# A nanobody against the ribonuclease P protein

A lone tyrosine, set among arginines and a few aliphatic side chains, marks this site on the ribonuclease P protein component from Thermodesulfobacteriota. The binder is a 125-residue nanobody, numbered sequentially rather than by an antibody scheme.

Target: MSKVKNYPLPGAARVKTGKEFAEIRRRGRLFRTPHFLVYVHKNGTSQSRLGLTVSRKVGNAVKRNRVKRLLRECYRIHLQKQMVGYDLSIIARSGAHLLSFAQVVPELQERLGGKKV

Starting binder: QVQLVESGGGSVQAGGSLRLSCVASGDISDDWAVGWFRQAPGKEREGVAALDLVLDSTYYADSVKGRFTVSLDNAKNTVYLQMNSLKPEDTALYYCAASREGHGLDLRPEDYKYWGQGTQVTVSA

The two are predicted to dock like this:
């Protein structure tokens, strides 16, 4: 099992406030997958930002934190550079804690498309 | 398509209680918001209470906090509004409303796509 050095996302790459999360949910384009609701909203900047919400229906804090870690890693490695100019808000739903990293990546990439981000 | 049917409205004296019910035609799922709005004559429609099922959150207008309680019975696809300590200013047409796909976040009527026909609540002094 290879280990990836886990660098936390800088503050500029994070959606920070409840008002910002609400705006992304209201005005963003929704991409639905089996385990995620993914909202994409143009932010008018040269930055990419990620917001994460994990439903309590996913499980306890350990399960939810694992899902957040997988999503941050997927974003950093596979999505961030394609998402310049966009805020991405990912809401994890029931069953997301059962996914491996190898399952999360294609689930998100398939719906977001490599051509348009 | 979602159809919403309200019931339980009526006339009551100040200090009294009413319980409103809203039956949804489809299954209420975890990407819904459901709630209650009201409109008094000559006023804009305002939010009263709502459940955001995406985040499992509850919202209340400041004017009803501590007096009104919103709840959901999933088995019956029914949203309730328990209204206690009613005041004449609570007099209004009360609407049940729903939003899908995670778009209903709080008490803003423009965030809700589906609406019932309303049930009248009249509170006399």
């Amino acid at each position: 099992m290879s280990k990836v050095k886990n660098y936390p996302l800088p503050g500029a790459a994070r959606v920070k406030t409840g008002k910002e999360f609400a705006e992304i949910r209201r005005r963003g384009r929704l991409f639905r997958t089996p385990h995620f609701l993914v909202y994409v909203h143009k932010n008018g900047t040269s930055q990419s930002r990620l917001g994460l919400t994990v439903s309590r229906k996913v499980g306890n804090a350990v399960k939810r934190n694992r899902v957040k870690r997988l999503l941050r890693e997927c974003y950093r490695i596979h999505l961030q550079k394609q998402m310049v100019g966009y805020d991405l808000s990912i809401i994890a739903r029931s069953g997301a804690h059962l996914l491996s990293f190898a399952q999360v990546v294609p689930e998100l990439q398939e719906r977001l498309g490599g051509k348009k981000v | 398509q979602v159809q919403l049917v309200e019931s339980g409205g009526g006339s009551v004296q100040a200090g009294g209680s009413l319980r409103l019910s809203c039956v949804a035609s489809g299954d209420i799922s975890d990407d819904w918001a459901v709630g209650w709005f009201r409109q008094a004559p000559g006023k804009e429609r305002e939010g009263v209470a709502a459940l955001d099922l995406v985040l499992d959150s509850t919202y209340y207008a400041d004017s009803v906090k501590g007096r009104f309680t919103v709840s959901l019975d999933n088995a019956k696809n029914t949203v309730y509004l328990q209204m206690n300590s009613l005041k004449p200013e609570d007099t209004a047409l009360y609407y049940c409303a729903a939003s899908r796909e995670g778009h209903g976040l709080d008490l803003r009527p423009e965030d809700y796509k589906y609406w019932g026909q309303g049930t009248q609540v009249t509170v006399s002094a």

Every structure and binding effect here is a computed estimate, presumably reasonable but never measured. The starting binder has no reliable placement on the target. Each round mutates the incumbent, the best design so far.

## Round 1: R100Q/G104L/D106E

Carrying R100Q/G104L/D106E, the binder is predicted to bind the target less readily. Neither this CDR3 variant nor the start docks convincingly, so contacts cannot explain the loss.

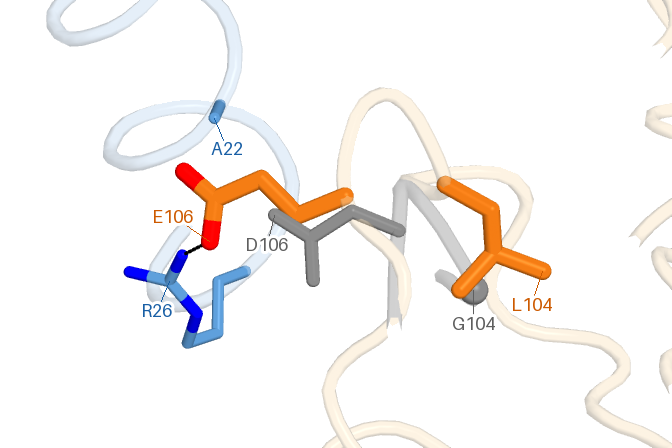
D106E and G104L near target Ala22 and Arg26, with old side chains gray, new ones orange and target residues blue. Only one of the repeated predictions is pictured each time, with dashes for its possible hydrogen bonds; only those that persist from model to model count as bonds in the text.

## Round 2: S29N/G104L

With S29N/G104L, the modelled hold on the target loosens. Pairing a CDR1 asparagine with the CDR3 leucine leaves the placement unresolved, and the start remains the incumbent.

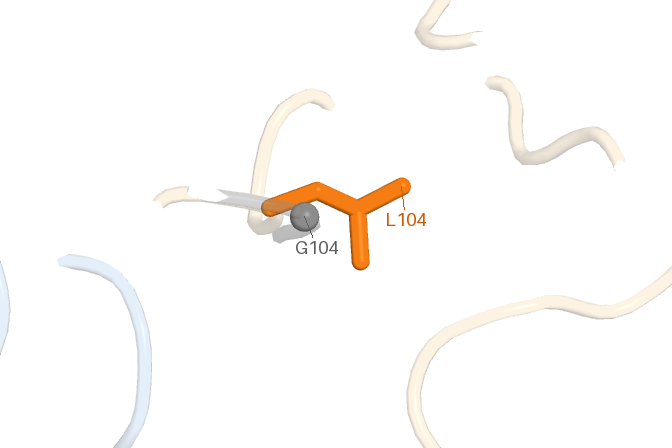
G104L, with no target residue near enough to draw.

## Round 3: H103Q/G104L/D106E

For H103Q/G104L/D106E, predicted binding is stronger than the incumbent's, and all three mutations carry forward. CDR3 now has a defined seat. Its Gln103 hydrogen-bonds to the backbone of target Gly28, and its Glu106 forms a salt bridge with target Arg26. Binder Leu104 lies against target Ala22 and Arg25, bonding backbone to backbone with the latter.

Leucine plausibly suits the alanine and the arginine's nonpolar stem. Yet round 1 also includes G104L/D106E, so that pair's value appears to depend on positions 100 and 103.

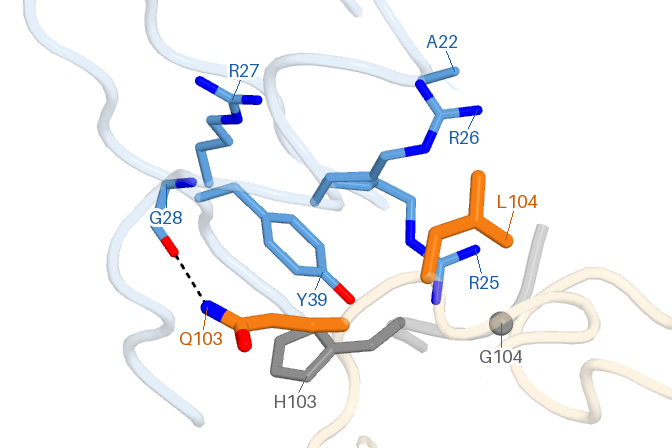
H103Q and G104L beside target Ala22, Arg25, Arg26 and Gly28.

## Round 4: E101L/Q103H/P109A

Once E101L/Q103H/P109A is made in CDR3, the binder is expected to grip more loosely than the incumbent. Beforehand, the backbone of binder Glu101 bonds to target Arg32 and binder Gln103 reaches target Gly28, while binder Pro109 makes no lasting contact. The variant's placement is uncertain, and no single mutation can be blamed.

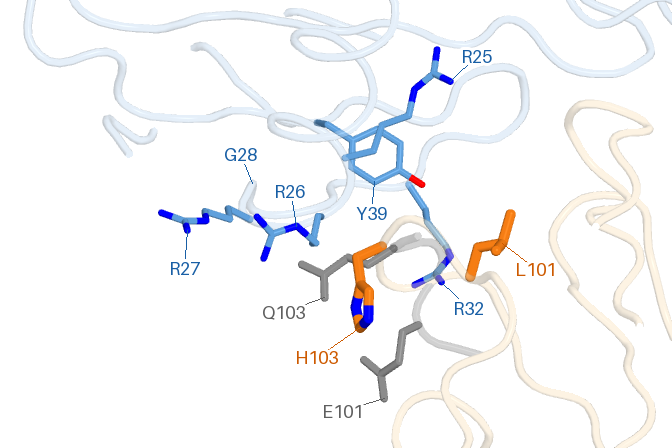
Q103H and E101L near target Gly28, Arg32 and Tyr39.

## Round 5: D52L/V54L

Given D52L/V54L in CDR2, the binder is predicted to bind less readily. The incumbent's Asp52 pairs with target Arg25, and its Val54 nestles against target Arg25, Leu37 and Ile91. The variant has no dependable pose. Leucine cannot replace the salt bridge, a likely cost, though extra bulk at 54 may also matter.

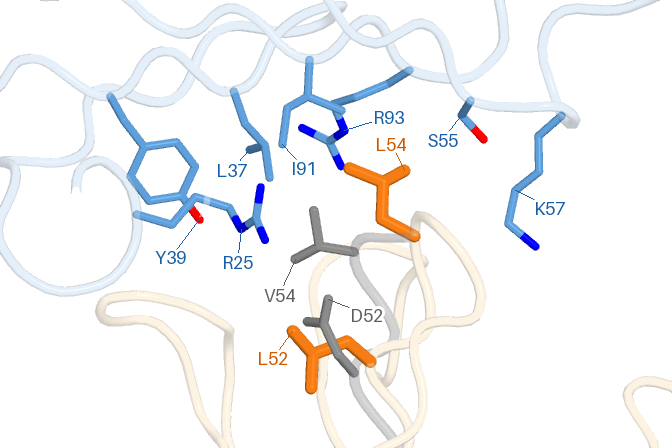
V54L and D52L near target Arg25, Leu37 and Ile91.

## Round 6: Q103M/L104T/E106D

With Q103M/L104T/E106D, the computed hold loosens sharply, and no clear docking remains. Methionine lacks the amide that bonds to target Gly28, threonine offers target Ala22 and Arg25 less nonpolar surface, and aspartate has a shorter reach toward target Arg26. Any of these could contribute.

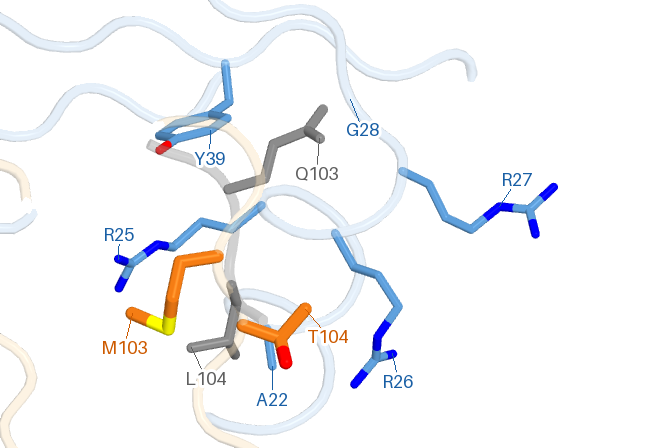
L104T and Q103M beside target Ala22, Arg25 and Gly28.

## Round 7: R100Q

For R100Q alone, predicted binding is weaker than the incumbent's. Binder Arg100 bonds through its backbone to target Arg32 while bringing a like charge close to it. Removing that charge might seem helpful, but the variant cannot be placed reliably, and the contacts do not say why.

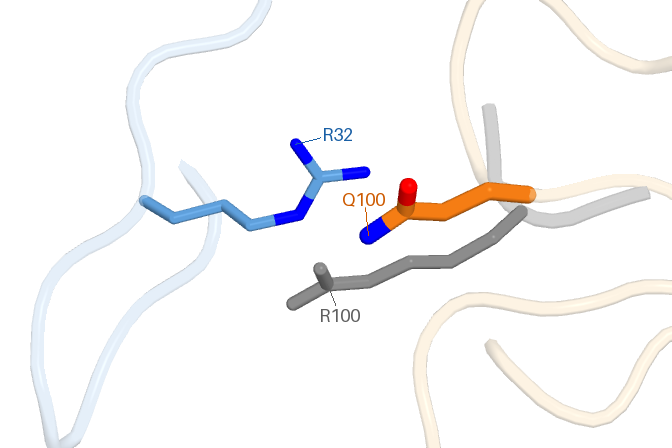
R100Q, overlaid on the earlier design's pose, beside target Arg32.

## Round 8: E101L/Q103H

Once E101L/Q103H is made, the binder is expected to grip more loosely. As in round 4, the pose becomes uncertain, so the loss does not require P109A. Histidine may miss the bond to target Gly28, or leucine may sit poorly beside target Arg32.

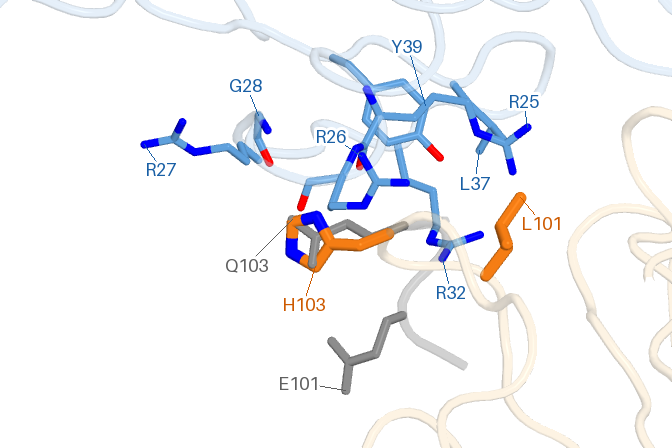
Q103H and E101L near target Gly28, Arg32 and Leu37.

## Round 9: R100I/E101D

Carrying R100I/E101D, the binder is predicted to bind far less readily. Both original residues bond to target Arg32 through their backbones, whereas the variant has no settled position. Branched isoleucine or short, charged aspartate may favor a different loop shape.

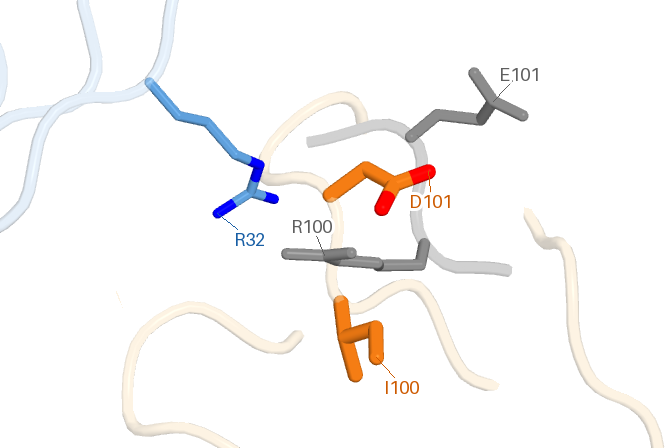
E101D and R100I beside target Arg32.

## Round 10: R100W

With R100W, the modelled hold loosens greatly. Tryptophan removes the like charge near target Arg32, but no trustworthy pose survives. The loss exceeds glutamine's on the same incumbent, suggesting that a large ring fits poorly here.

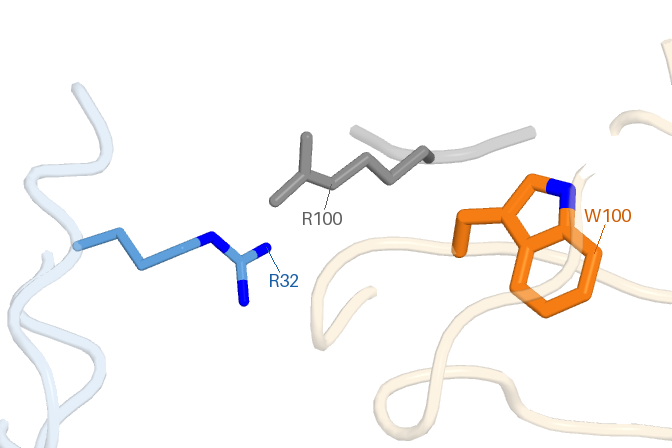
R100W beside target Arg32.

## Round 11: R108N

For R108N in CDR3, predicted binding is on par with that of the incumbent, which stays. Binder Arg108 sits near the like-charged target Arg26, while asparagine makes no persistent contact. That repulsion apparently costs little.

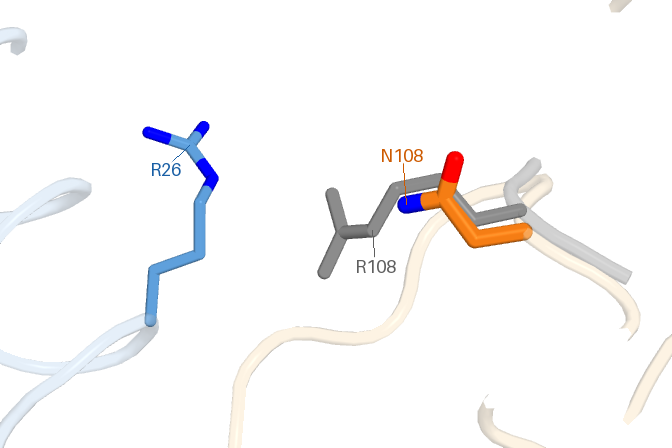
R108N near target Arg26.

## Round 12: L53F/E101Y

Once L53F/E101Y is made, the binder is expected to grip more loosely. In the incumbent, the backbones of Leu53 (CDR2) and Glu101 bond to target Lys57 and Arg32, respectively. The variant's docking is unclear, perhaps because one or both rings hinder close backbone approach.

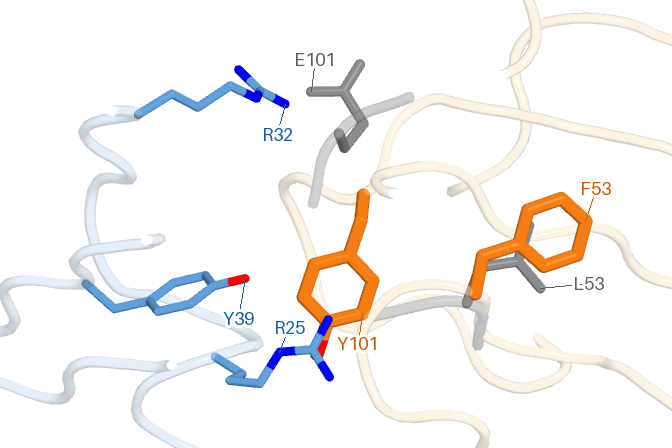
E101Y and L53F, overlaid on the earlier design's pose, near target Arg25, Arg32 and Tyr39.

## Round 13: E101S

Given E101S, the binder is predicted to bind far more readily, and it becomes the incumbent. Binder Ser101 keeps glutamate's backbone bond to target Arg32, so that contact does not explain the gain. Glutamate shows no salt bridge here despite the nearby arginine, and a small, neutral side chain may simply let the loop settle better.

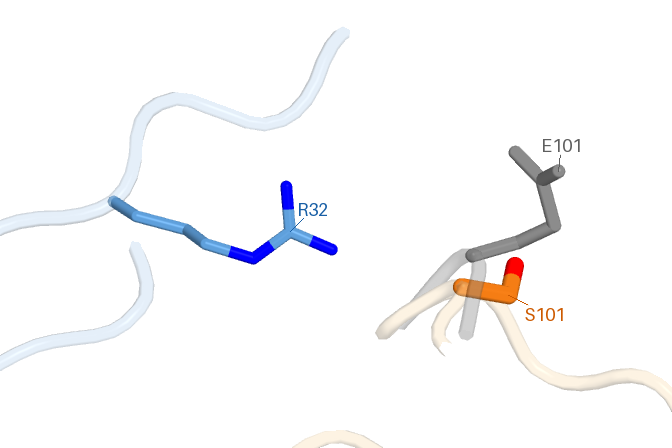
E101S beside target Arg32.

## Round 14: L104I/E106D

With L104I/E106D, the computed hold loosens sharply. Binder Asp106 retains the salt bridge to target Arg26. Binder Ile104 still touches target Ala22 and Arg25, but lacks leucine's packing against Arg26 and its backbone bond with Arg25.

Binder Gln103 gains packing and a hydrogen bond at target Arg26. However, binder Asp31, Leu55 and Ser101 lose their respective contacts with target Leu37, Ile91 and Arg32. Together, these conservative mutations seem to shift the wider interface.

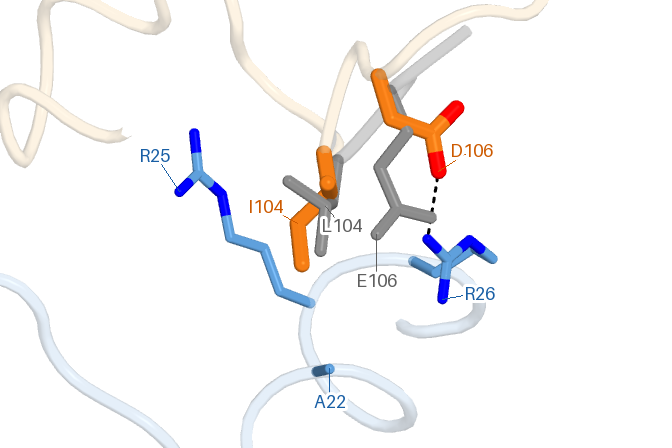
L104I and E106D beside target Ala22, Arg25 and Arg26.

## Round 15: G102Q

For G102Q, predicted binding is far weaker than the incumbent's. The backbone of binder Gly102 bonds to target Arg25 and Tyr39, and with glutamine no credible pose emerges. This part of CDR3 probably needs glycine's small size or backbone freedom.

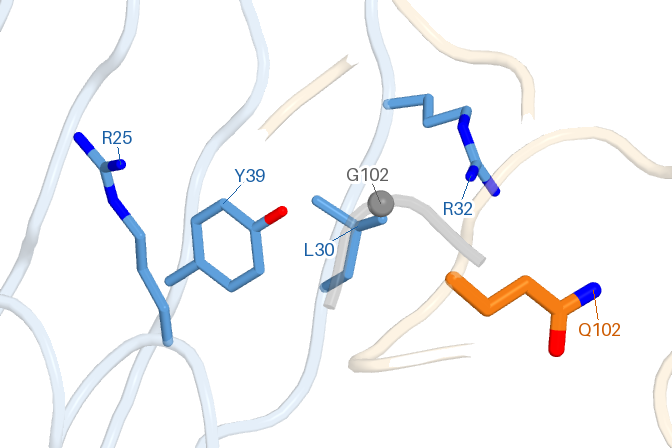
G102Q among target Arg25, Leu30, Arg32 and Tyr39.

## Round 16: S29N/R100Q

Once S29N/R100Q is made, the binder is expected to grip more tightly, and both mutations are kept. Binder position 29 makes no stable contact before or after. In the outgoing incumbent, Arg100 brings a like charge near target Arg32 without its earlier backbone bond. Gln100 removes the charge and regains the bond.

R100Q alone loses in round 7, so the difference may come from Ser101, Asn29 or both.

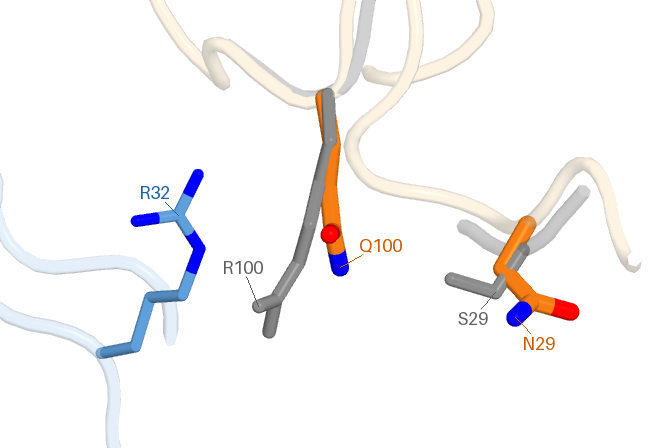
R100Q and S29N, with target Arg32.

## Round 17: D30E/L104F

Carrying D30E/L104F, the binder is predicted to bind far less readily. The incumbent's Asp30, in CDR1, forms a salt bridge with target Arg93, and its Leu104 rests on target Ala22, Arg25 and Arg26. The variant lacks a reliable placement although charge and hydrophobic character are preserved, which points to size or shape at either position.

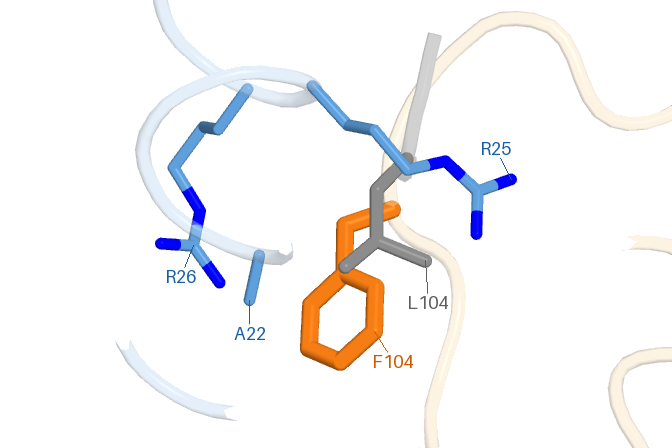
L104F beside target Ala22, Arg25 and Arg26.

## Round 18: D31E/V54L/S101T

With D31E/V54L/S101T, the modelled hold loosens. In CDR1, Glu31 keeps aspartate's salt bridge to target Arg32, adds one to target Arg93, and leans on Arg32 instead of target Leu37. Binder Leu54 extends valine's packing to target Arg93, and binder Thr101 keeps the backbone bond to target Arg32.

Meanwhile, binder Gln100 and Gln103 lose their backbone bonds to target Arg32 and Arg25, respectively. The larger side chains may gain contacts at the expense of CDR3's seating.

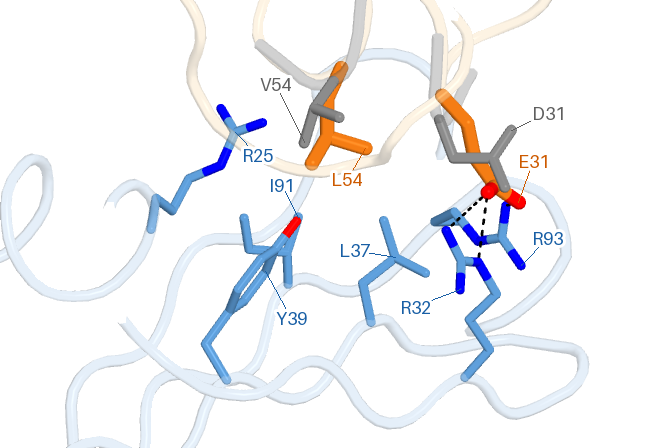
V54L and D31E near target Arg25, Arg32, Leu37, Ile91 and Arg93.

## The resulting design

The best design is that of round 16, which carries S29N/R100Q/E101S/H103Q/G104L/D106E. Its predicted binding is far better than the start's, with moderate confidence in the modelled interface.

Final binder: QVQLVESGGGSVQAGGSLRLSCVASGDINDDWAVGWFRQAPGKEREGVAALDLVLDSTYYADSVKGRFTVSLDNAKNTVYLQMNSLKPEDTALYYCAASQSGQLLELRPEDYKYWGQGTQVTVSA

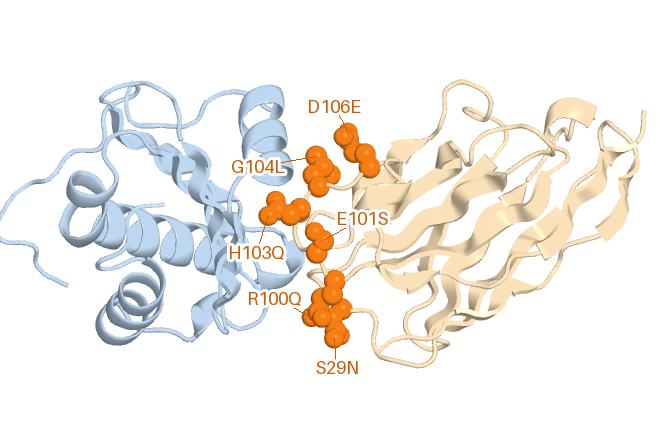
The whole final complex, with the target pale blue, the binder pale orange and side chains that differ from the start as orange spheres.

## What this target wants

The predictions favor a CDR3 whose backbone lies close to target Arg25, Arg32 and Tyr39. On the binder, that means a small, neutral Ser101, the clearest single gain, and glycine at 102. Gln103 supplies an amide for target Gly28, and Leu104 covers the target helix at Ala22, Arg25 and Arg26. Gln100 is favored only in the design that also has Ser101 and Asn29.

Around this loop, binder acids Asp30, Asp31, Asp52 and Glu106 meet target Arg93, Arg32, Arg25 and Arg26, respectively. The binder's aliphatic Val54 and Leu55 together cover the patch formed by target Leu37 and Ile91.

The predictions argue against tryptophan at 100 and glutamine at 102. Less directly, through combined mutations, they disfavor bulk at 101, substitutes for Leu104, enlarging Val54, and removing or resizing the paired acids. Even on this basic surface, they favor an acid where it forms a salt bridge, and a compact side chain where the backbone makes the contact.